The target is ParE, the toxin of the parDE type II toxin-antitoxin system from Bacillota. Its site is largely helical, bordered by a strand and loops, and mixes charged and hydrophobic side chains.

Target sequence: MRIEISRQAEKDLAKIEMPIRKRIIKELLDLENSLAGKDIKKLKGEIDRWRLRVGDYHIIMTIDQDKVIILVLHIGHRREIYR

The binder is a nanobody, numbered sequentially along its chain rather than by an antibody scheme.

Starting sequence: QVQLVESGGGLVQAGDSLRLSCAASGRTSIIALVAWFRQAPGKEREFVAAIRWRDGTTYYADSVRGRFTISKDNAKNTVNLRMNSLKSEDTAIYYCAAAVGWDPDDEIPASQFLYWGQGTQVTVSS

Computed backbone of the complex, before any changes:
């Protein structure tokens, strides 16, 4: 799998303090090798929306198995996200 | 990981031109921004120029605007810095750096850059 980061996710990452940002980037790069052992959940009611959890942060992404691409859509702190 | 390797530094005379190159390899699809920074002895590392990986938008420090040109070779995953009208004040170690997260409304501080090259020396004599 190849990781691609959306414009919104680039902005989201820029707001996250560097120690946590590094951890999120490492977890994303690990997904290129395997999804195994990651806190990933398919979101109900949406087509091709997945959530990766890293600490207190949720990473929302799409997984295109045909093109072998994971697109990171946005990243947010779970306590800062409203329904 | 992303690896960055600079090349093209050297000793030149004031008024000369020089081209630096930064070859990017590894997980380059995550790069948001590539920048050149420079550090002269006894000074802090300062921003020189940057190019947005996705669309090629360029940014320049005021001290180099009009003299330096940053560009990207998409086929080779390289970022070039053409330096014209060099001055002794341009003497420094030049570093290539890459950021994954970046907001275009923010300044471009070195602390936002996760990946760094080893640097290449540029020396401008009178």
């Amino acid at each position: 799998m190849r990781i691609e980061i959306s414009r919104q996710a680039e902005k989201d990452l820029a707001k996250i303090e560097m120690p946590i940002r590094k951890r999120i980037i490492k977890e994303l790069l690990d997904l290129e090798n395997s999804l195994a052992g990651k806190d990933i959940k398919k979101l109900k009611g949406e087509i091709d929306r997945w959530r990766l959890r890293v600490g207190d942060y949720h990473i929302i992404m799409t997984i295109d198995q045909d093109k072998v691409i994971i697109l990171v859509l946005h990243i947010g702190h779970r306590r800062e996200i409203y329904r | 990981q992303v690896q960055l390797v600079e090349s093209g530094g050297g000793l030149v005379q004031a008024g000369d031109s020089l081209r630096l190159s930064c070859a990017a390899s590894g997980r380059t699809s995550i790069i948001a921004l590539v920048a050149w920074f420079r550090q002269a002895p006894g000074k802090e590392r300062e921003f020189v120029a940057a190019i947005r990986w996705r669309d090629g938008t360029t940014y320049y420090a005021d001290s180099v605007r009009g003299r330096f040109t940053i560009s990207k070779d998409n086929a080779k995953n390289t970022v070039n810095l053409r330096m014209n009208s060099l001055k002794s004040e341009d003497t420094a170690i030049y570093y290539c750096a890459a950021a994954v997260g970046w907001d275009p409304d923010d300044e471009i501080p070195a602390s936002q850059f996760l990946y760094w090259g080893q640097g290449t020396q540029v020396t401008v004599s009178s």

All structures and binding outcomes here are computed by a model, not measured. Each variant is built on and compared with the reference, the best design so far. Mutations are always in the binder.

## Position 103

What does D103G do in CDR3? It is predicted to impair binding greatly. D103 rests against target K11, whereas the variant cannot be placed reliably. Glycine removes that side chain and may loosen the loop.

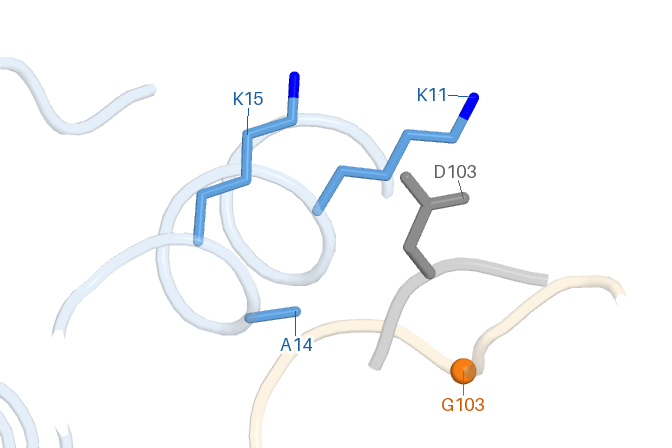
D103G on the earlier design's pose near target K11, A14 and K15, with the old side chain gray, the new one orange and target residues blue. In every panel, a dashed line is a polar contact in that particular model; a bond that most other predictions lack is treated as absent in the text.

## Position 30

How does I30L fare in CDR1? Computed binding goes down sharply. I30 nestles among target I3, I5 and L29, but leucine yields no dependable pose. Both are hydrophobic, so this patch probably selects for shape.

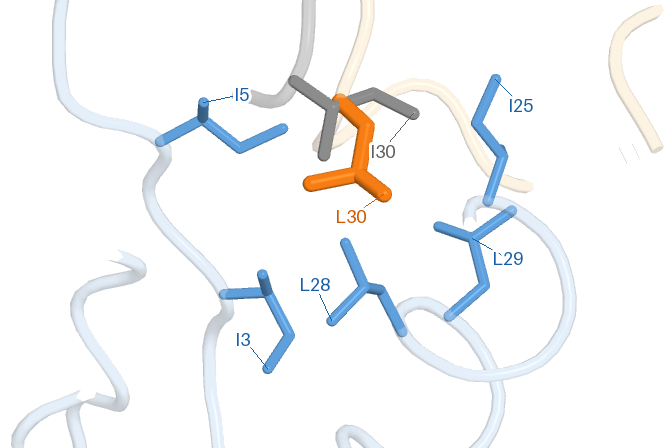
I30L beside target I3, I5, I25, L28 and L29.

## Position 112

What follows from Q112G in CDR3? Predicted affinity is about the same, and the reference stays. The glutamine's hydrogen bond to target R21 gives way to glancing contact with M18 and R21, suggesting that the bond contributes little.

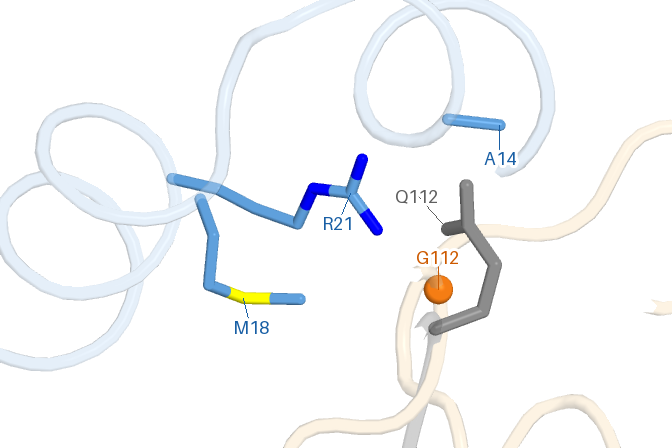
Q112G near target A14, M18 and R21.

## Position 54

What is the effect of R54Y in CDR2? The predicted effect is strongly negative. R54 hydrogen-bonds to the backbone of target I5 and forms a salt bridge with target E10. Tyrosine cannot supply the charge, which may explain why the variant's placement is uncertain.

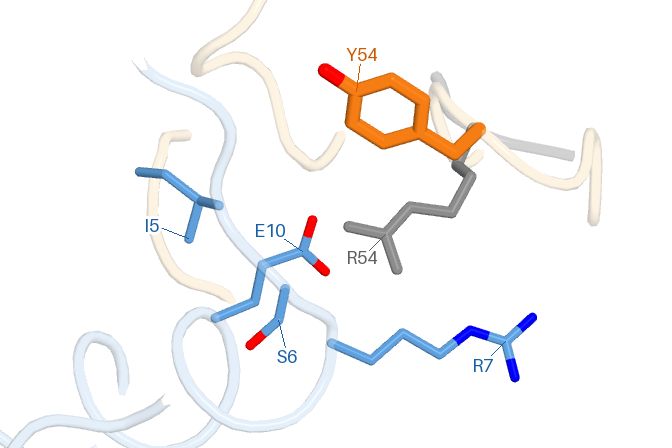
R54Y beside target I5, S6, R7 and E10.

## Position 112 again

And Q112V? Predicted affinity is lower. The residue now hydrogen-bonds to target R21 through its backbone, while binder S29 loses contact with target R2 and its bond to the I3 backbone. Since glycine is tolerated, valine's branched shape may be shifting the binder.

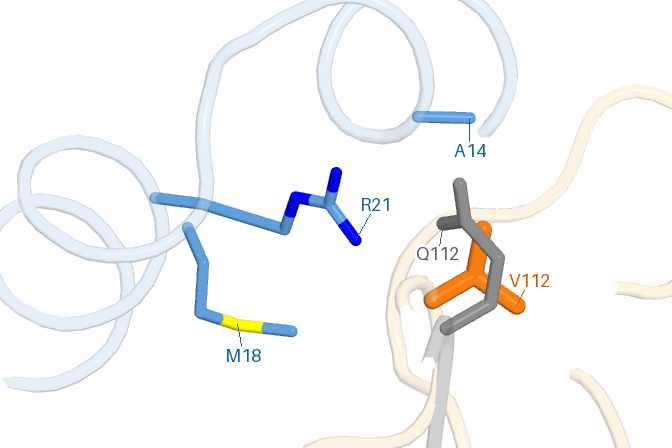
Q112V near target A14, M18 and R21.

## Position 102

How does W102R in CDR3 compare? Computed binding falls steeply, and the model finds no convincing arrangement. W102 makes a backbone-to-backbone hydrogen bond with target E10. Its ring may support that loop geometry in a way flexible, charged arginine cannot.

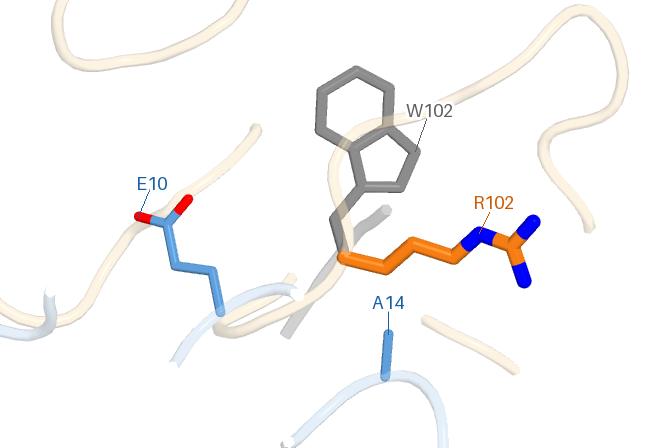
W102R on the earlier design's pose, near target E10 and A14.

## Position 114

What happens with L114Y in CDR3? It is predicted to impair binding severely. L114 lies against target K22 and I25, while the tyrosine variant has no trustworthy pose. A bulky ring may fit poorly against this helix.

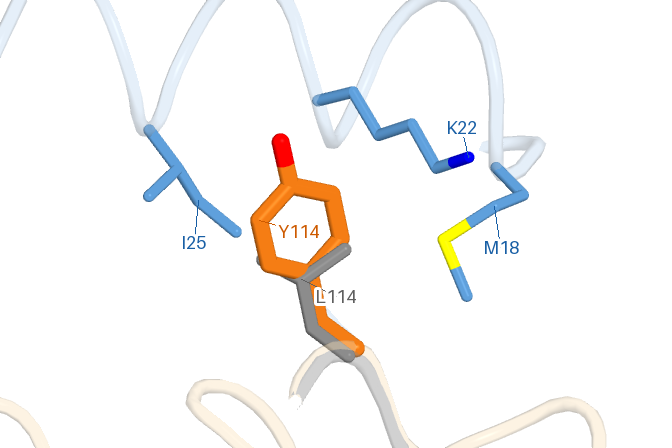
L114Y beside target M18, K22 and I25.

## Positions 27, 30 and 101

What does R27K+I30V+G101R do across CDR1 and CDR3? Predicted affinity is far lower, with no reliable docking. In the reference, R27 touches target L29 and forms a salt bridge with E32, I30 fills the hydrophobic patch, and G101 skims target E10, L13, A14 and R21. Altered reach, lost packing or crowding could each be responsible.

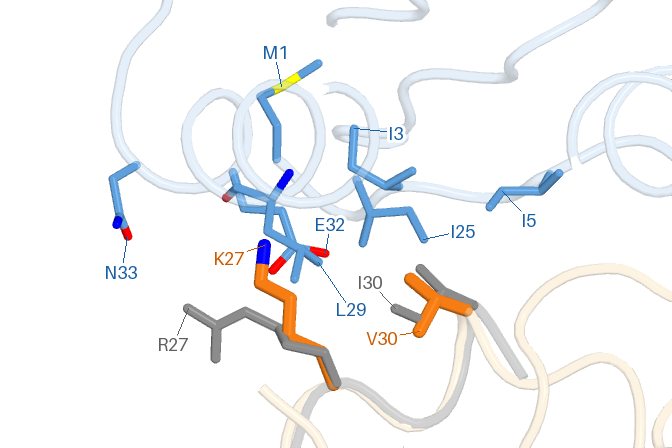
R27K and I30V on the earlier design's pose, near target M1, I3, I5, I25, L29, E32 and N33.

## Positions 29, 31 and 114

How does S29V+I31L+L114F fare in the same loops? The predicted effect is heavily negative, and the pose is unresolved. Binder S29 ordinarily touches target R2 and bonds to the I3 backbone, while I31 grazes target E10. Phenylalanine at 114 echoes the earlier tyrosine, but no mutation can be singled out.

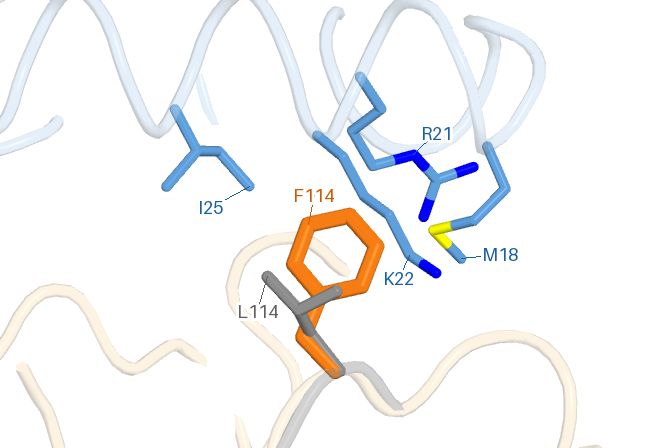
L114F on the earlier design's pose, near target M18, R21, K22 and I25.

## Position 52

What is the effect of R52Y in CDR2? Computed binding goes up, and this variant becomes the reference. R52 forms a salt bridge with target E10 but sits near the positive target R7. Tyrosine hydrogen-bonds to E10 and leans against R7, probably replacing repulsion with useful packing.

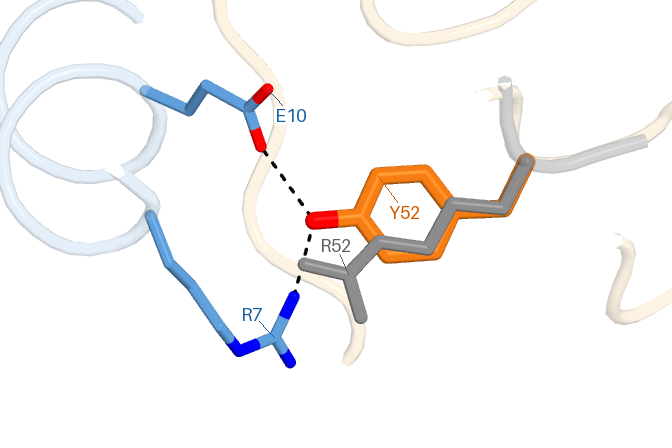
R52Y beside target R7 and E10.

## Positions 106, 112 and 114

What follows from D106R+Q112N+L114D in CDR3? It is predicted to improve binding, and all three mutations are carried forward. L114, which in the reference touches target M18 and K22, becomes an aspartate that forms a salt bridge with R21 and contacts I25. Position 112 now bonds to R21 through its backbone, and position 106, previously without steady contact, brushes target A14 and K15.

Elsewhere, binder V100 gains contact with target L13 and the binder's S111 backbone bonds to R21, while binder S29 loses its bond to I3. The new charge pair plausibly helps, though no variant isolates it.

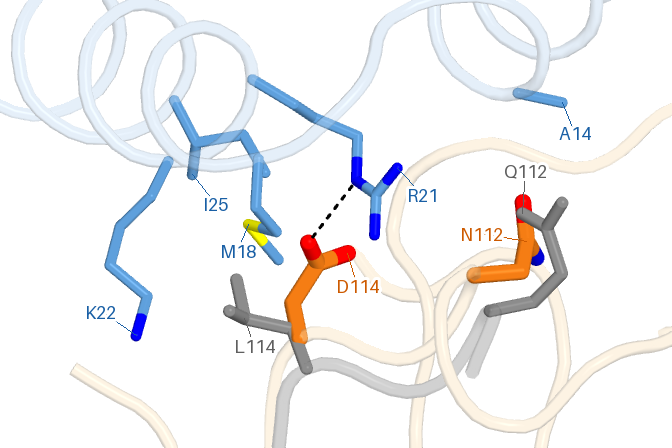
L114D and Q112N near target A14, M18, R21, K22 and I25.

## Position 102 again

How does W102F compare? Predicted affinity is higher, making this the new reference. Both residues form backbone-to-backbone hydrogen bonds with target E10 and K11, so the contacts do not explain the gain. Given the arginine result, a compact aromatic ring may suit the loop.

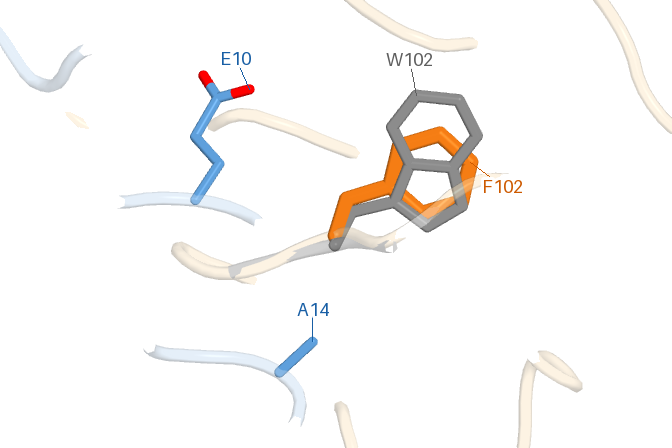
W102F near target E10 and A14.

## Positions 111, 113 and 114

What does S111H+F113Y+D114H do in CDR3? Computed binding goes down substantially. H114 touches target M18, R21 and I25 but lacks the salt bridge to R21. Position 111 loses its backbone bond to R21, and position 113 its faint contact there, leaving both just grazing M18. Losing the polar hold on R21 is a likely cause, though the mutations are not separated.

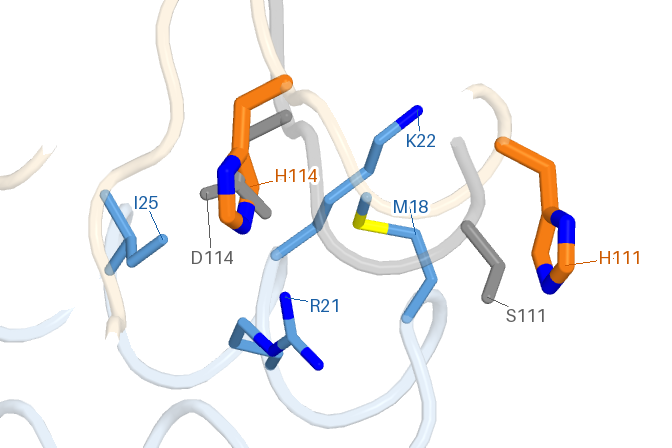
D114H and S111H near target M18, R21, K22 and I25.

## Position 34

What about V34M in CDR1? The predicted effect is neutral, and the mutation is not kept. Neither side chain makes lasting contact with the target.

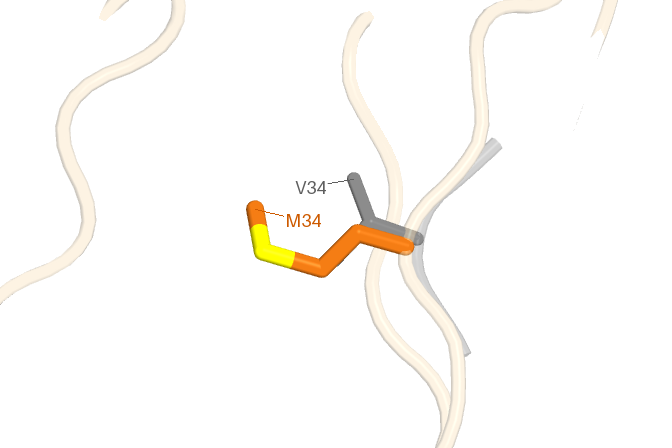
V34M, with no target residue close enough to draw.

## Position 113

Does F113M in CDR3 matter? Computed binding is essentially unchanged, so F113 stays. A fleeting contact moves from target R21 to M18, and binder N112 regains a backbone bond to R21 that the current reference lacks, without evident benefit.

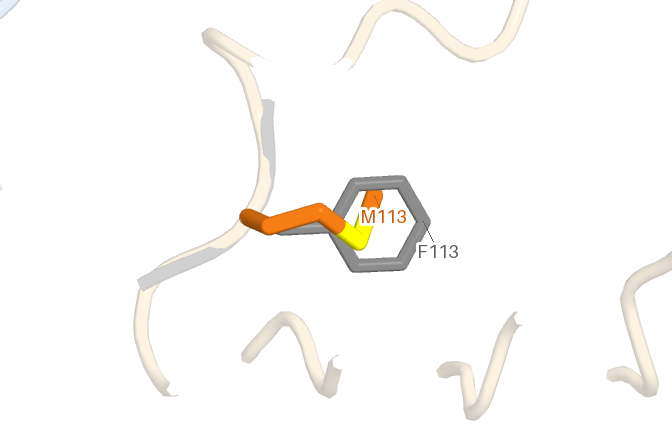
F113M, with no target residue close enough to draw.

## Position 110

What comes of A110P in CDR3? Predicted affinity stays about level, and the reference is retained. Neither residue steadily meets the target, and the loop appears to tolerate proline's rigidity here.

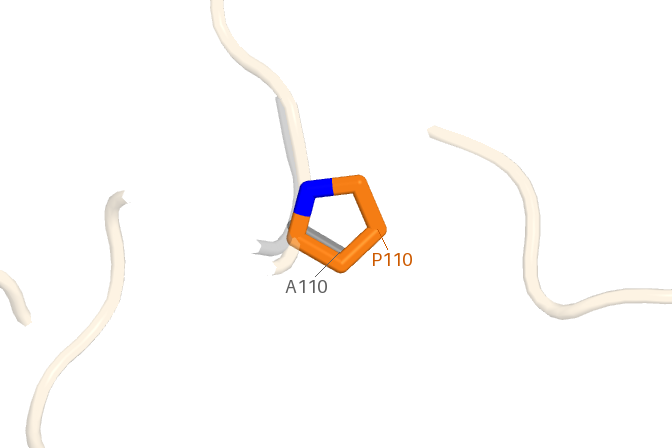
A110P, with no target residue close enough to draw.

## The resulting design

The best design carries R52Y+W102F+D106R+Q112N+L114D. Its predicted binding is far better than that of the start, and its interface is modelled with confidence.

Final sequence: QVQLVESGGGLVQAGDSLRLSCAASGRTSIIALVAWFRQAPGKEREFVAAIYWRDGTTYYADSVRGRFTISKDNAKNTVNLRMNSLKSEDTAIYYCAAAVGFDPDREIPASNFDYWGQGTQVTVSS

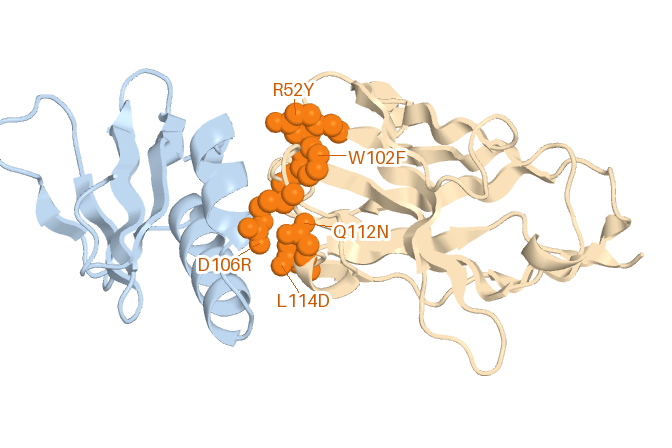
The final complex, with the target pale blue, the binder pale orange and side chains that differ from the start as orange spheres.

## What the target wants

The predictions favor closely fitted hydrophobic side chains: binder I30 against target I3, I5 and L29, and binder V100 against target L13 and I25. Binder R27 adds contact with target L29.

Around target E10, they favor a positive partner at binder position 54 and a neutral, hydrogen-bonding tyrosine at 52, where arginine faces repulsion from target R7. In CDR3, they favor phenylalanine at 102, whose backbone bonds to target E10 and K11, and aspartate at 103 against K11. Target R21 appears well served by binder D114 and the S111 backbone, although that evidence comes from combined mutations.

The predictions disfavor leucine at 30, tyrosine at 54, arginine at 102, glycine at 103 and valine at 112. Every variant with a ring at 114 also has much lower computed binding. Positions 34, 110 and 113 tolerate the single mutations tried, with no predicted gain.